# Side-chain changes in a nanobody against an HTH cro/C1-type protein

The target is an HTH cro/C1-type domain-containing protein from Fusobacteriales.

Target sequence: MVNKNLLKSKLALNGYTQKALAEKIEMPVPTLTQKINNLLPFKTTEIGKIQNELKLSNDDVVEIFIKGV

Starting nanobody, numbered sequentially along the chain: QVQLQESGGGSVQPGGSLTLSCAASGYTYDDPAFGWFRQAPGKENEGVAAILRSSGYATYADSVKGRFTISRDNAKDTVYLRMNSLKPEDTAIYYCASFQDDEDGTRSIVYWGQGTQVTVSS

Folding the sequences together gives this model.
Amino acid sequence: MVNKNLLKSKLALNGYTQKALAEKIEMPVPTLTQKINNLLPFKTTEIGKIQNELKLSNDDVVEIFIKGV
Amino acid sequence: QVQLQESGGGSVQPGGSLTLSCAASGYTYDDPAFGWFRQAPGKENEGVAAILRSSGYATYADSVKGRFTISRDNAKDTVYLRMNSLKPEDTAIYYCASFQDDEDGTRSIVYWGQGTQVTVSS
């Protein structure tokens, strides 16, 4: 399960709304919202795009997407 | 609709402390995130700290970890940034922001305050 709180806080820290992130990674906004809320899984390519846009460290990626909650 | 008013800025010596406040007014949807951002002379705007309103989950830029604490008082609709061990490089205009996302992605808005100056000099 994705660590929703950590991901949302990283969005805010980097100045992103969910809509802005979705547009940058070319994902429909409702789809991103469902994935953040653990209703759909993230693909590895999507995780890579998010890491790039939010400048997430490898540790951040592990905490958000691998260990999760 | 949402208005953000920062306060608490000023001048301090290195090693000093300040607490910034961001009072929110107006209508708020769902569980917003709040952030503090800063812009130093000649630099780009950077995120300093963020907090989720409901859970209180907070994150920080590496440059301020251990020195700054973000908090909120939901009864007053106010977010705080307590800044300790201030350094000259912390000199900037500090802005509060509110990130309003609804769950279906229909509404997605960022509201910004007007900023408050923090100056750290000997």
């Amino acid at each position: 399960m994705v660590n929703k709180n950590l991901l949302k806080s990283k969005l805010a820290l980097n100045g992103y709304t969910q809509k802005a992130l979705a547009e940058k990674i070319e994902m429909p906004v409702p789809t991103l919202t469902q994935k953040i809320n653990n209703l759909l899984p993230f693909k590895t390519t999507e995780i890579g795009k998010i890491q790039n846009e939010l400048k997430l460290s490898n540790d951040d990626v592990v905490e958000i997407f691998i260990k999760g909650v | 609709q949402v208005q953000l008013q920062e306060s608490g800025g000023g001048s301090v010596q290195p090693g000093g402390s300040l607490t910034l406040s961001c009072a929110a007014s107006g209508y708020t949807y769902d569980d917003p995130a709040f952030g503090w951002f800063r812009q130093a002379p000649g630099k780009e705007n950077e995120g300093v700290a963020a907090i989720l309103r409901s859970s209180g989950y907070a994150t920080y830029a590496d440059s301020v970890k251990g020195r700054f604490t973000i908090s909120r008082d939901n009864a007053k609709d106010t977010v705080y940034l307590r800044m300790n061990s201030l350094k000259p490089e912390d000199t900037a205009i500090y802005y509060c922001a509110s990130f309003q996302d609804d769950e279906d992605g229909t509404r997605s808005i960022v509201y910004w305050g007007q900023g408050t100056q923090v100056t750290v000099s000997s």

All structures and outcomes here are computed predictions, and none has been checked by experiment.

## CDR2 and the flank of CDR3

Step 1 applies L52T+S55D+Y57K+G105Y to the starting design, the initial baseline, and predicted affinity is much lower. In CDR2, Thr52 trades leucine's contact with target Lys8 for one with Ser9, while Lys57 keeps target Leu6 but leaves Asn5. Binder Asp55 gains a hydrogen bond to that asparagine, and Tyr105 in CDR3 reaches target Gln18 and Thr33. These additions may not repay the loss of leucine and aromatic packing.

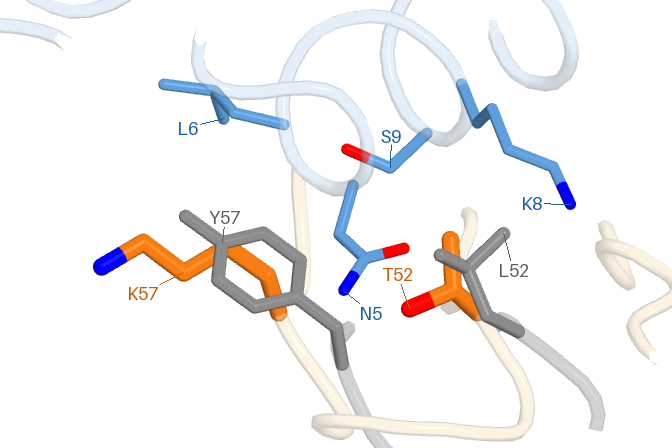
L52T and Y57K near Asn5, Leu6, Lys8 and Ser9, with old side chains gray, new ones orange and target residues blue. Each close-up shows one of several predicted models, with close polar atoms joined by dashes; the discussion ignores those that don't recur across predictions.

Step 2, Y57N+T59Q, gives a far poorer predicted binder. In the baseline, Tyr57 lies against target Asn5 and Leu6, and Thr59 against Ser9. The variant cannot be placed reliably, so its contacts are unknown, but a small amide is plausibly a poor substitute for a broad ring.

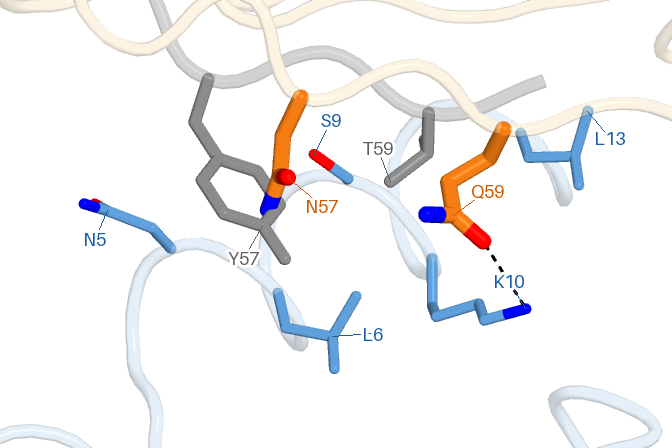
Y57N and T59Q beside target Asn5, Leu6, Ser9, Lys10 and Leu13.

With T28I+S108G, step 3 is predicted to bind more tightly and becomes the baseline. Position 28, in CDR1, has no lasting contact before or after. Gly108, in CDR3, gives up serine's hydrogen bond to target Thr17 and only grazes Thr17 and Lys19. The contacts do not explain the gain, although glycine may let the loop bend more comfortably.

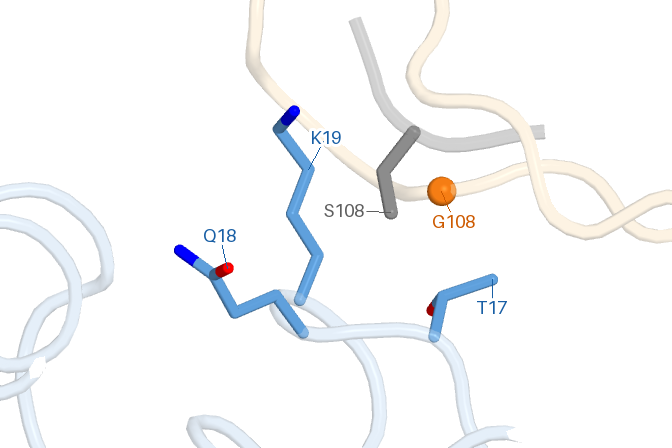
S108G beside target Thr17, Gln18 and Lys19.

## Around target Ala12, Leu13 and Thr17

In step 4, A50K+F99P, predicted affinity is far lower. The baseline's Ala50, in CDR2, sits against target Ala12 and Leu13, and its Phe99, in CDR3, covers Ala12 and Gly15 through Thr17. No dependable pose emerges for the variant. Lysine may force a long, charged chain into a snug nonpolar site, while proline removes the ring and restricts the backbone.

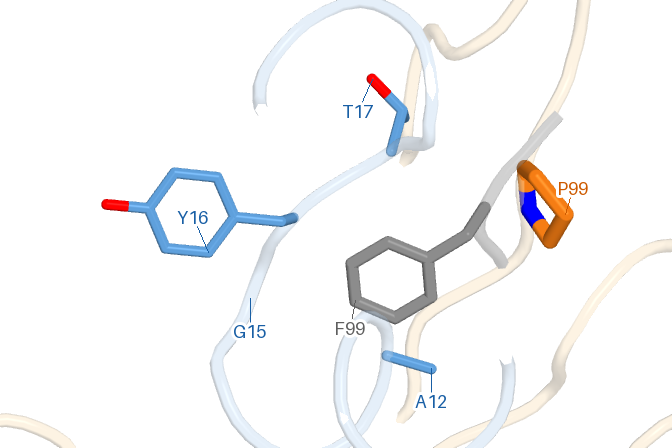
F99P overlaid on the baseline pose, with target Ala12, Gly15, Tyr16 and Thr17.

Step 5, A50L+Q100S, is predicted to bind much more weakly. The nanobody docks differently: Leu50 meets target Ser9, Lys10 and Leu13 and leaves Ala12, while Ser100 brushes Asn5, where glutamine had no stable partner. Since leucine is nonpolar, the shift suggests that size itself matters at position 50.

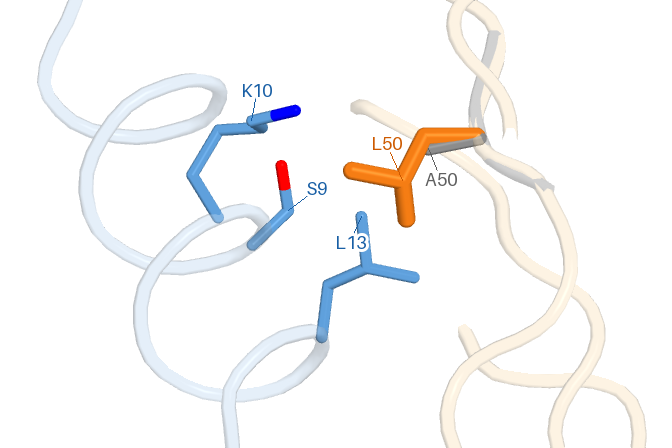
A50L near target Ser9, Lys10 and Leu13, with the old binder overlaid on the new pose.

Q100L+V110I makes step 6 a better predicted binder, and both changes are carried forward. Binder Ile110, one carbon larger than valine, turns a glancing contact with target Thr17 into close packing, whereas Leu100 still has no regular partner. Hydrogen bonds also appear from binder Thr59 to target Ser9 and from binder Asp101 to the backbone of target Lys19, suggesting a closer overall fit.

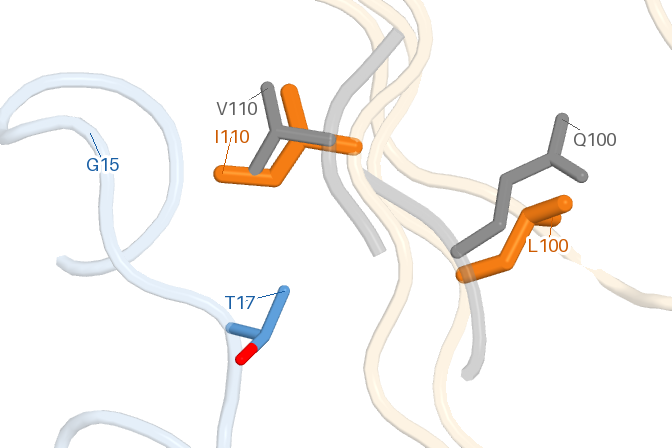
V110I and Q100L, with target Gly15 and Thr17.

Predicted affinity is lower in step 7, G105R+I109L. Binder Gly105 only skims target Lys19 and Val29, whereas arginine rests on Thr33. Position 109 grazes target Thr17 with either side chain. The added contact does not account for the decline, which could reflect lost loop flexibility or a positive charge near a lysine-rich surface.

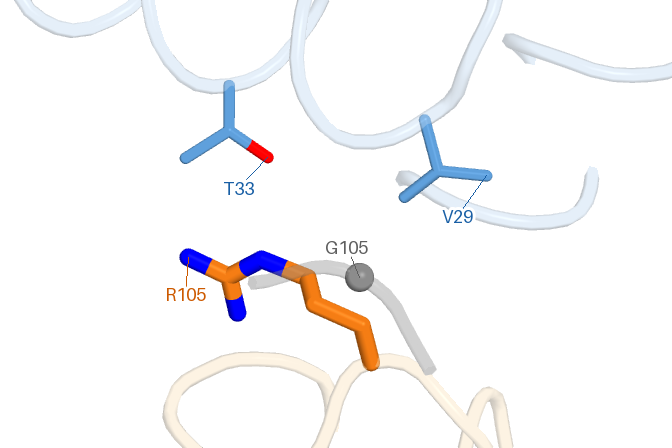
G105R beside target Val29 and Thr33.

Step 8, S55I+I110F, yields a much poorer predicted binder. Both side chains touch more of the target: Ile55 lies on Asn5, and Phe110 spreads from Thr17 onto Gly15 and Tyr16. However, binder Phe99 loses target Tyr16, and binder Asp101 loses its bond to the Lys19 backbone. The new ring may be crowding its neighbors.

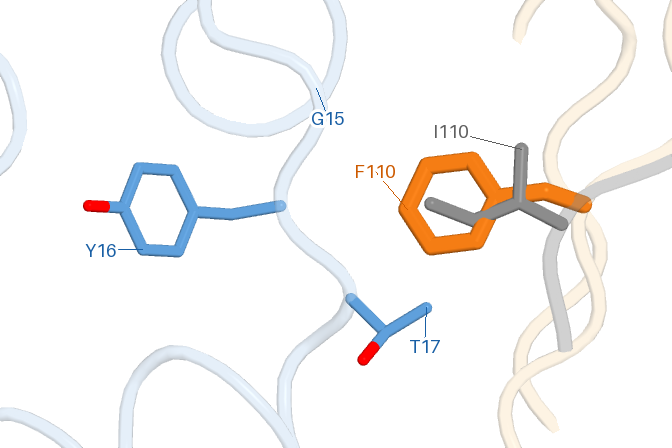
I110F beside target Gly15, Tyr16 and Thr17.

## CDR3 and the target backbone

The variant in step 9, S55G+Y57F+D101N+D104G, is predicted to bind far more weakly, and its position on the target is uncertain. The changes remove the hydroxyls of binder Ser55 and Tyr57, near target Asn5. They also neutralize binder Asp101, which bonds to the backbone of target Gln18 and Lys19, and Asp104, which grazes Pro30. No single cause can be separated out.

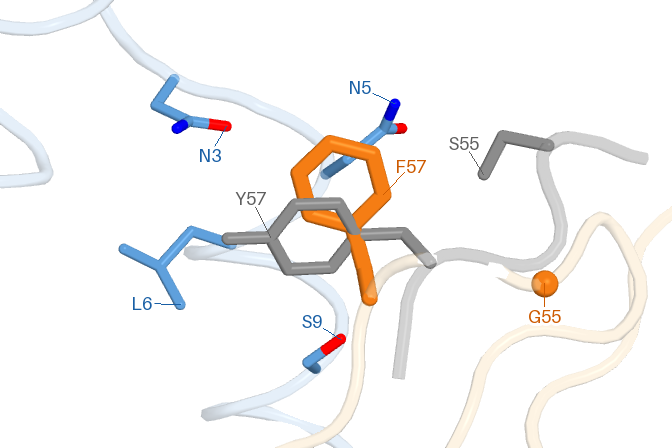
Y57F and S55G near target Asn3, Asn5, Leu6 and Ser9.

For step 10, P32V+F99D+D101N+I109N, predicted affinity is higher, and this design becomes the baseline. The CDR3 contacts rearrange. Asp99 gives up phenylalanine's packing and only brushes target Thr17, while binder Leu100 now covers Ala12. Asn101 lies against target Lys8, bonds to Gln18 and pairs backbone to backbone with Tyr16. Val32 and Asn109 have no persistent partners.

In CDR2, Tyr57 gains target Ser9, and Thr59 gains Leu13 but loses its hydrogen bond to Ser9. Because D101N also appears in step 9, the benefit probably depends on the combination, which may let CDR3 settle along the target backbone.

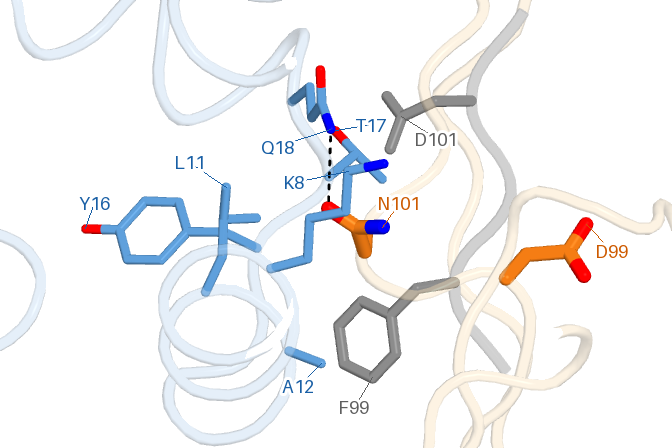
D101N and F99D near target Lys8, Ala12, Tyr16, Thr17 and Gln18, with the old binder overlaid on the new pose.

Step 11, Y57N+N101A, is a poorer predicted binder. Asn57 retains target Asn5 but loses Leu6 and Ser9. Ala101 keeps the Lys8 contact and the Tyr16 pairing, and bonds to target Gln18 through its own backbone. With position 101 largely preserved and new backbone bonds forming elsewhere, the missing tyrosine ring is the likelier cost.

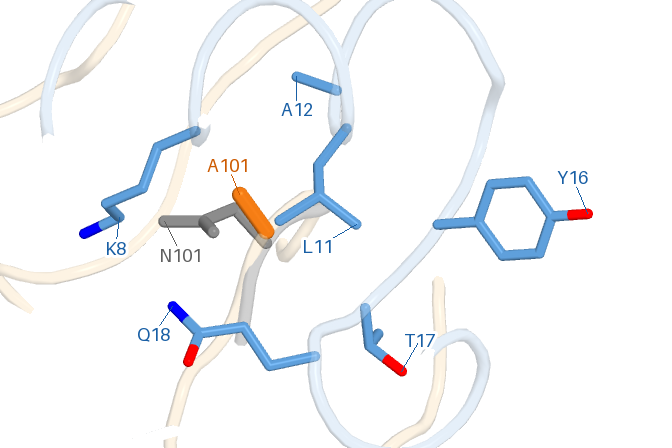
N101A among target Lys8, Leu11, Ala12, Tyr16, Thr17 and Gln18.

A50W+N101Y+E103H+G105Q, in step 12, leaves predicted affinity much lower, with no trustworthy pose. Large rings replace binder Ala50 and Asn101, both close against the target, and Gly105 acquires a side chain. The baseline's Glu103 forms a salt bridge with target Lys8, lies on Gln18 and hydrogen-bonds to Asn37, and histidine cannot supply its negative charge. Both crowding and lost charge pairing are plausible causes.

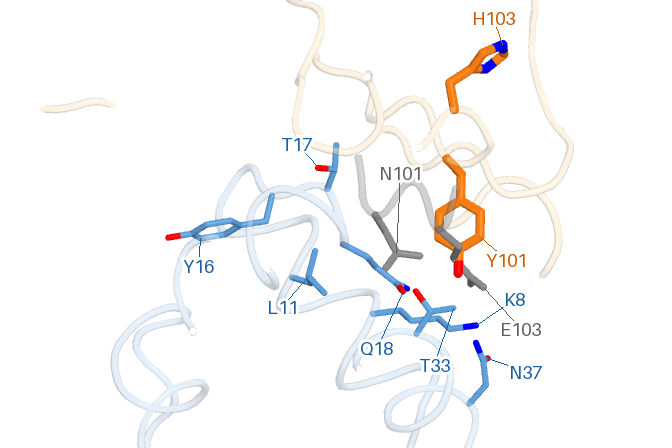
N101Y and E103H overlaid on the baseline pose, near target Lys8, Tyr16, Gln18 and Asn37.

Step 13, T59A+L100W+D102G+G105D, is predicted to bind much more weakly. Binder Trp100 keeps leucine's contacts, adds target Thr17 and bonds to the Tyr16 backbone, but binder Asn101 loses both its Tyr16 pairing and Lys8. The bulky ring may displace it. Gly102 still bonds to target Gln18 but loses aspartate's packing on Thr17. Ala59 keeps threonine's partners, and Asp105 meets target Val29.

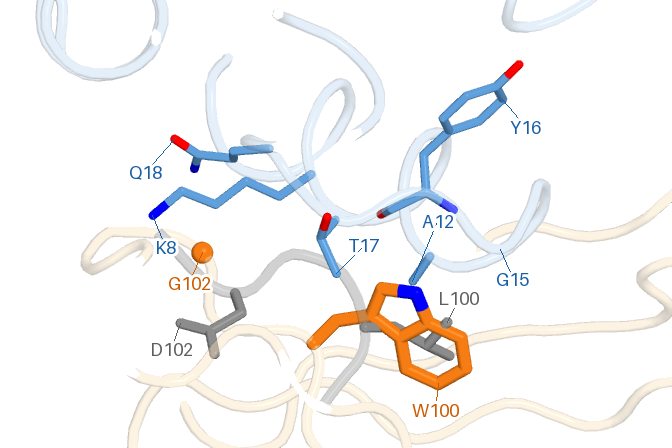
L100W and D102G near target Lys8, Ala12 and Gly15 through Gln18.

## The surroundings of target Asn5 and Lys8

Step 14 introduces S55N+R107G, and predicted affinity is lower. Binder Asn55 forms a hydrogen bond with target Asn5, which serine only grazes, while Gly107 loses arginine's faint contact with target Lys19. The contacts leave the decline unexplained, though an exposed hydrogen bond often adds little because it replaces bonds to water.

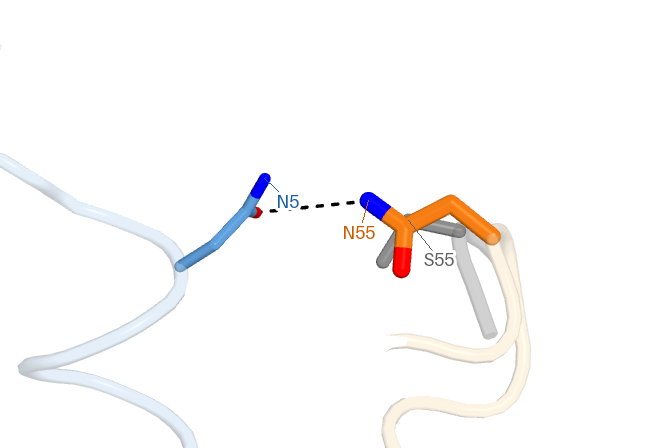
S55N beside target Asn5.

With L100D+E103S, step 15 is a far poorer predicted binder. Asp100 abandons the patch at target Ala12 and Gly15, which offers a carboxylate no charged partner. Ser103 merely brushes target Thr33, losing the Lys8 salt bridge and the Asn37 bond. Binder Asn101 also leaves target Lys8 and Tyr16, suggesting that its neighbors help hold it in place.

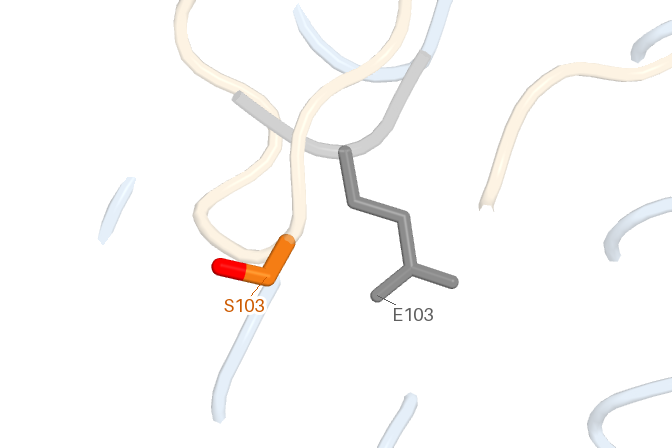
E103S with the old binder overlaid on the new pose, and no target residue near enough to draw.

Predicted affinity is far lower for step 16, L52P+S55D+Y57F+G105L, and the variant has no reliable placement. The baseline's Leu52 spans target Asn5, Lys8 and Ser9, with Tyr57 alongside. Proline would shorten that reach and could distort CDR2, but the lost hydroxyl at 57, the charge at 55 and the bulk at 105 may also contribute.

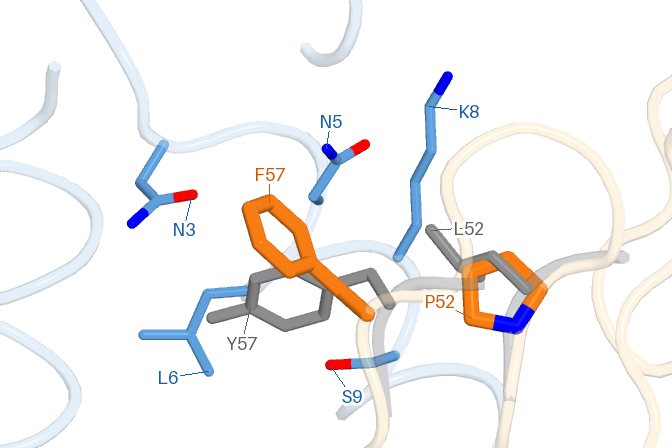
Y57F and L52P overlaid on the baseline pose, near target Asn5, Leu6, Lys8 and Ser9.

Step 17, T59A+E103L, is predicted to bind far more weakly. Ala59 keeps target Ser9 but loses Leu13. Leu103 only skims target Gln18 and Thr33: though similar to glutamate in size, its side chain can neither pair with Lys8 nor bond to Asn37. Together with steps 12 and 15, this points to a need for glutamate's carboxylate.

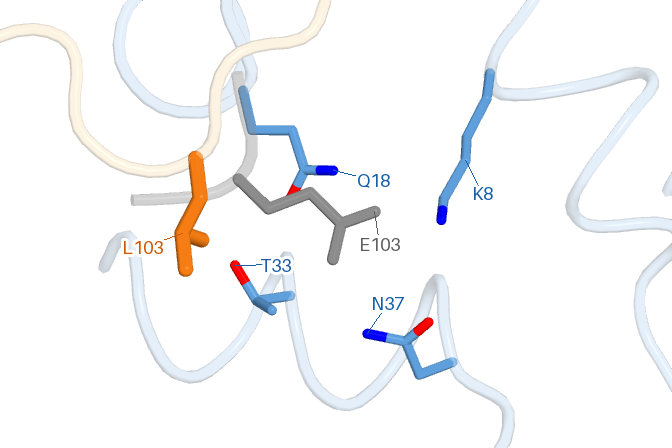
E103L among target Lys8, Gln18, Thr33 and Asn37.

## The whole interface

The best design is that of step 10, carrying T28I+P32V+F99D+Q100L+D101N+S108G+I109N+V110I. It is predicted to bind much more tightly than the starting nanobody, and its interface is modelled with confidence.

Final sequence: QVQLQESGGGSVQPGGSLTLSCAASGYIYDDVAFGWFRQAPGKENEGVAAILRSSGYATYADSVKGRFTISRDNAKDTVYLRMNSLKPEDTAIYYCASDLNDEDGTRGNIYWGQGTQVTVSS

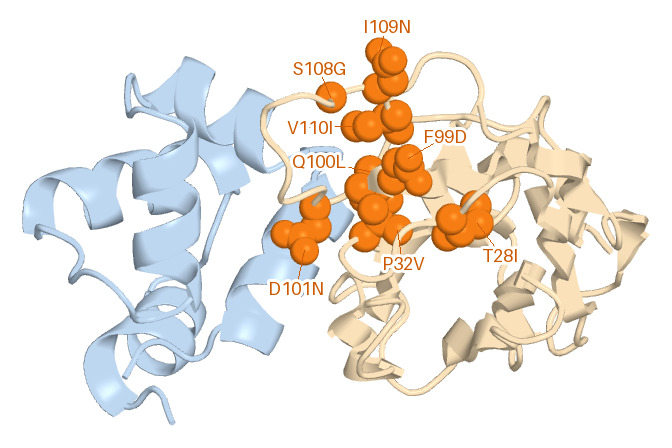
The final complex, with the target pale blue, the binder pale orange and side chains that differ from the start as orange spheres.

Every step combines changes, so preferences at individual positions are inferences. Along the target helix from Asn5 to Leu13, the predictions favor the original CDR2: small Ala50 against Ala12 and Leu13, aliphatic Leu52 and aromatic Tyr57 around Asn5 and Ser9, and Thr59 against Ser9 and Leu13. The binder's framework Phe37, never varied, covers target Leu13 and Gly15.

In CDR3, they favor medium-sized nonpolar side chains, with Leu100 on target Ala12 and Gly15, and Ile110 on Tyr16 and Thr17. Between them, compact Asn101 and Asp102 pair with the backbones of target Tyr16 and Gln18, and negatively charged Glu103 engages Lys8 and Asn37.

The predictions argue against enlarging binder Ala50 or Gly105, replacing Ser55, placing large rings at 100, 101 or 110, putting a charge at 100, or removing the one at 103. Above all, they disfavor new contacts that come at the expense of CDR2 packing or the backbone pairing of CDR3.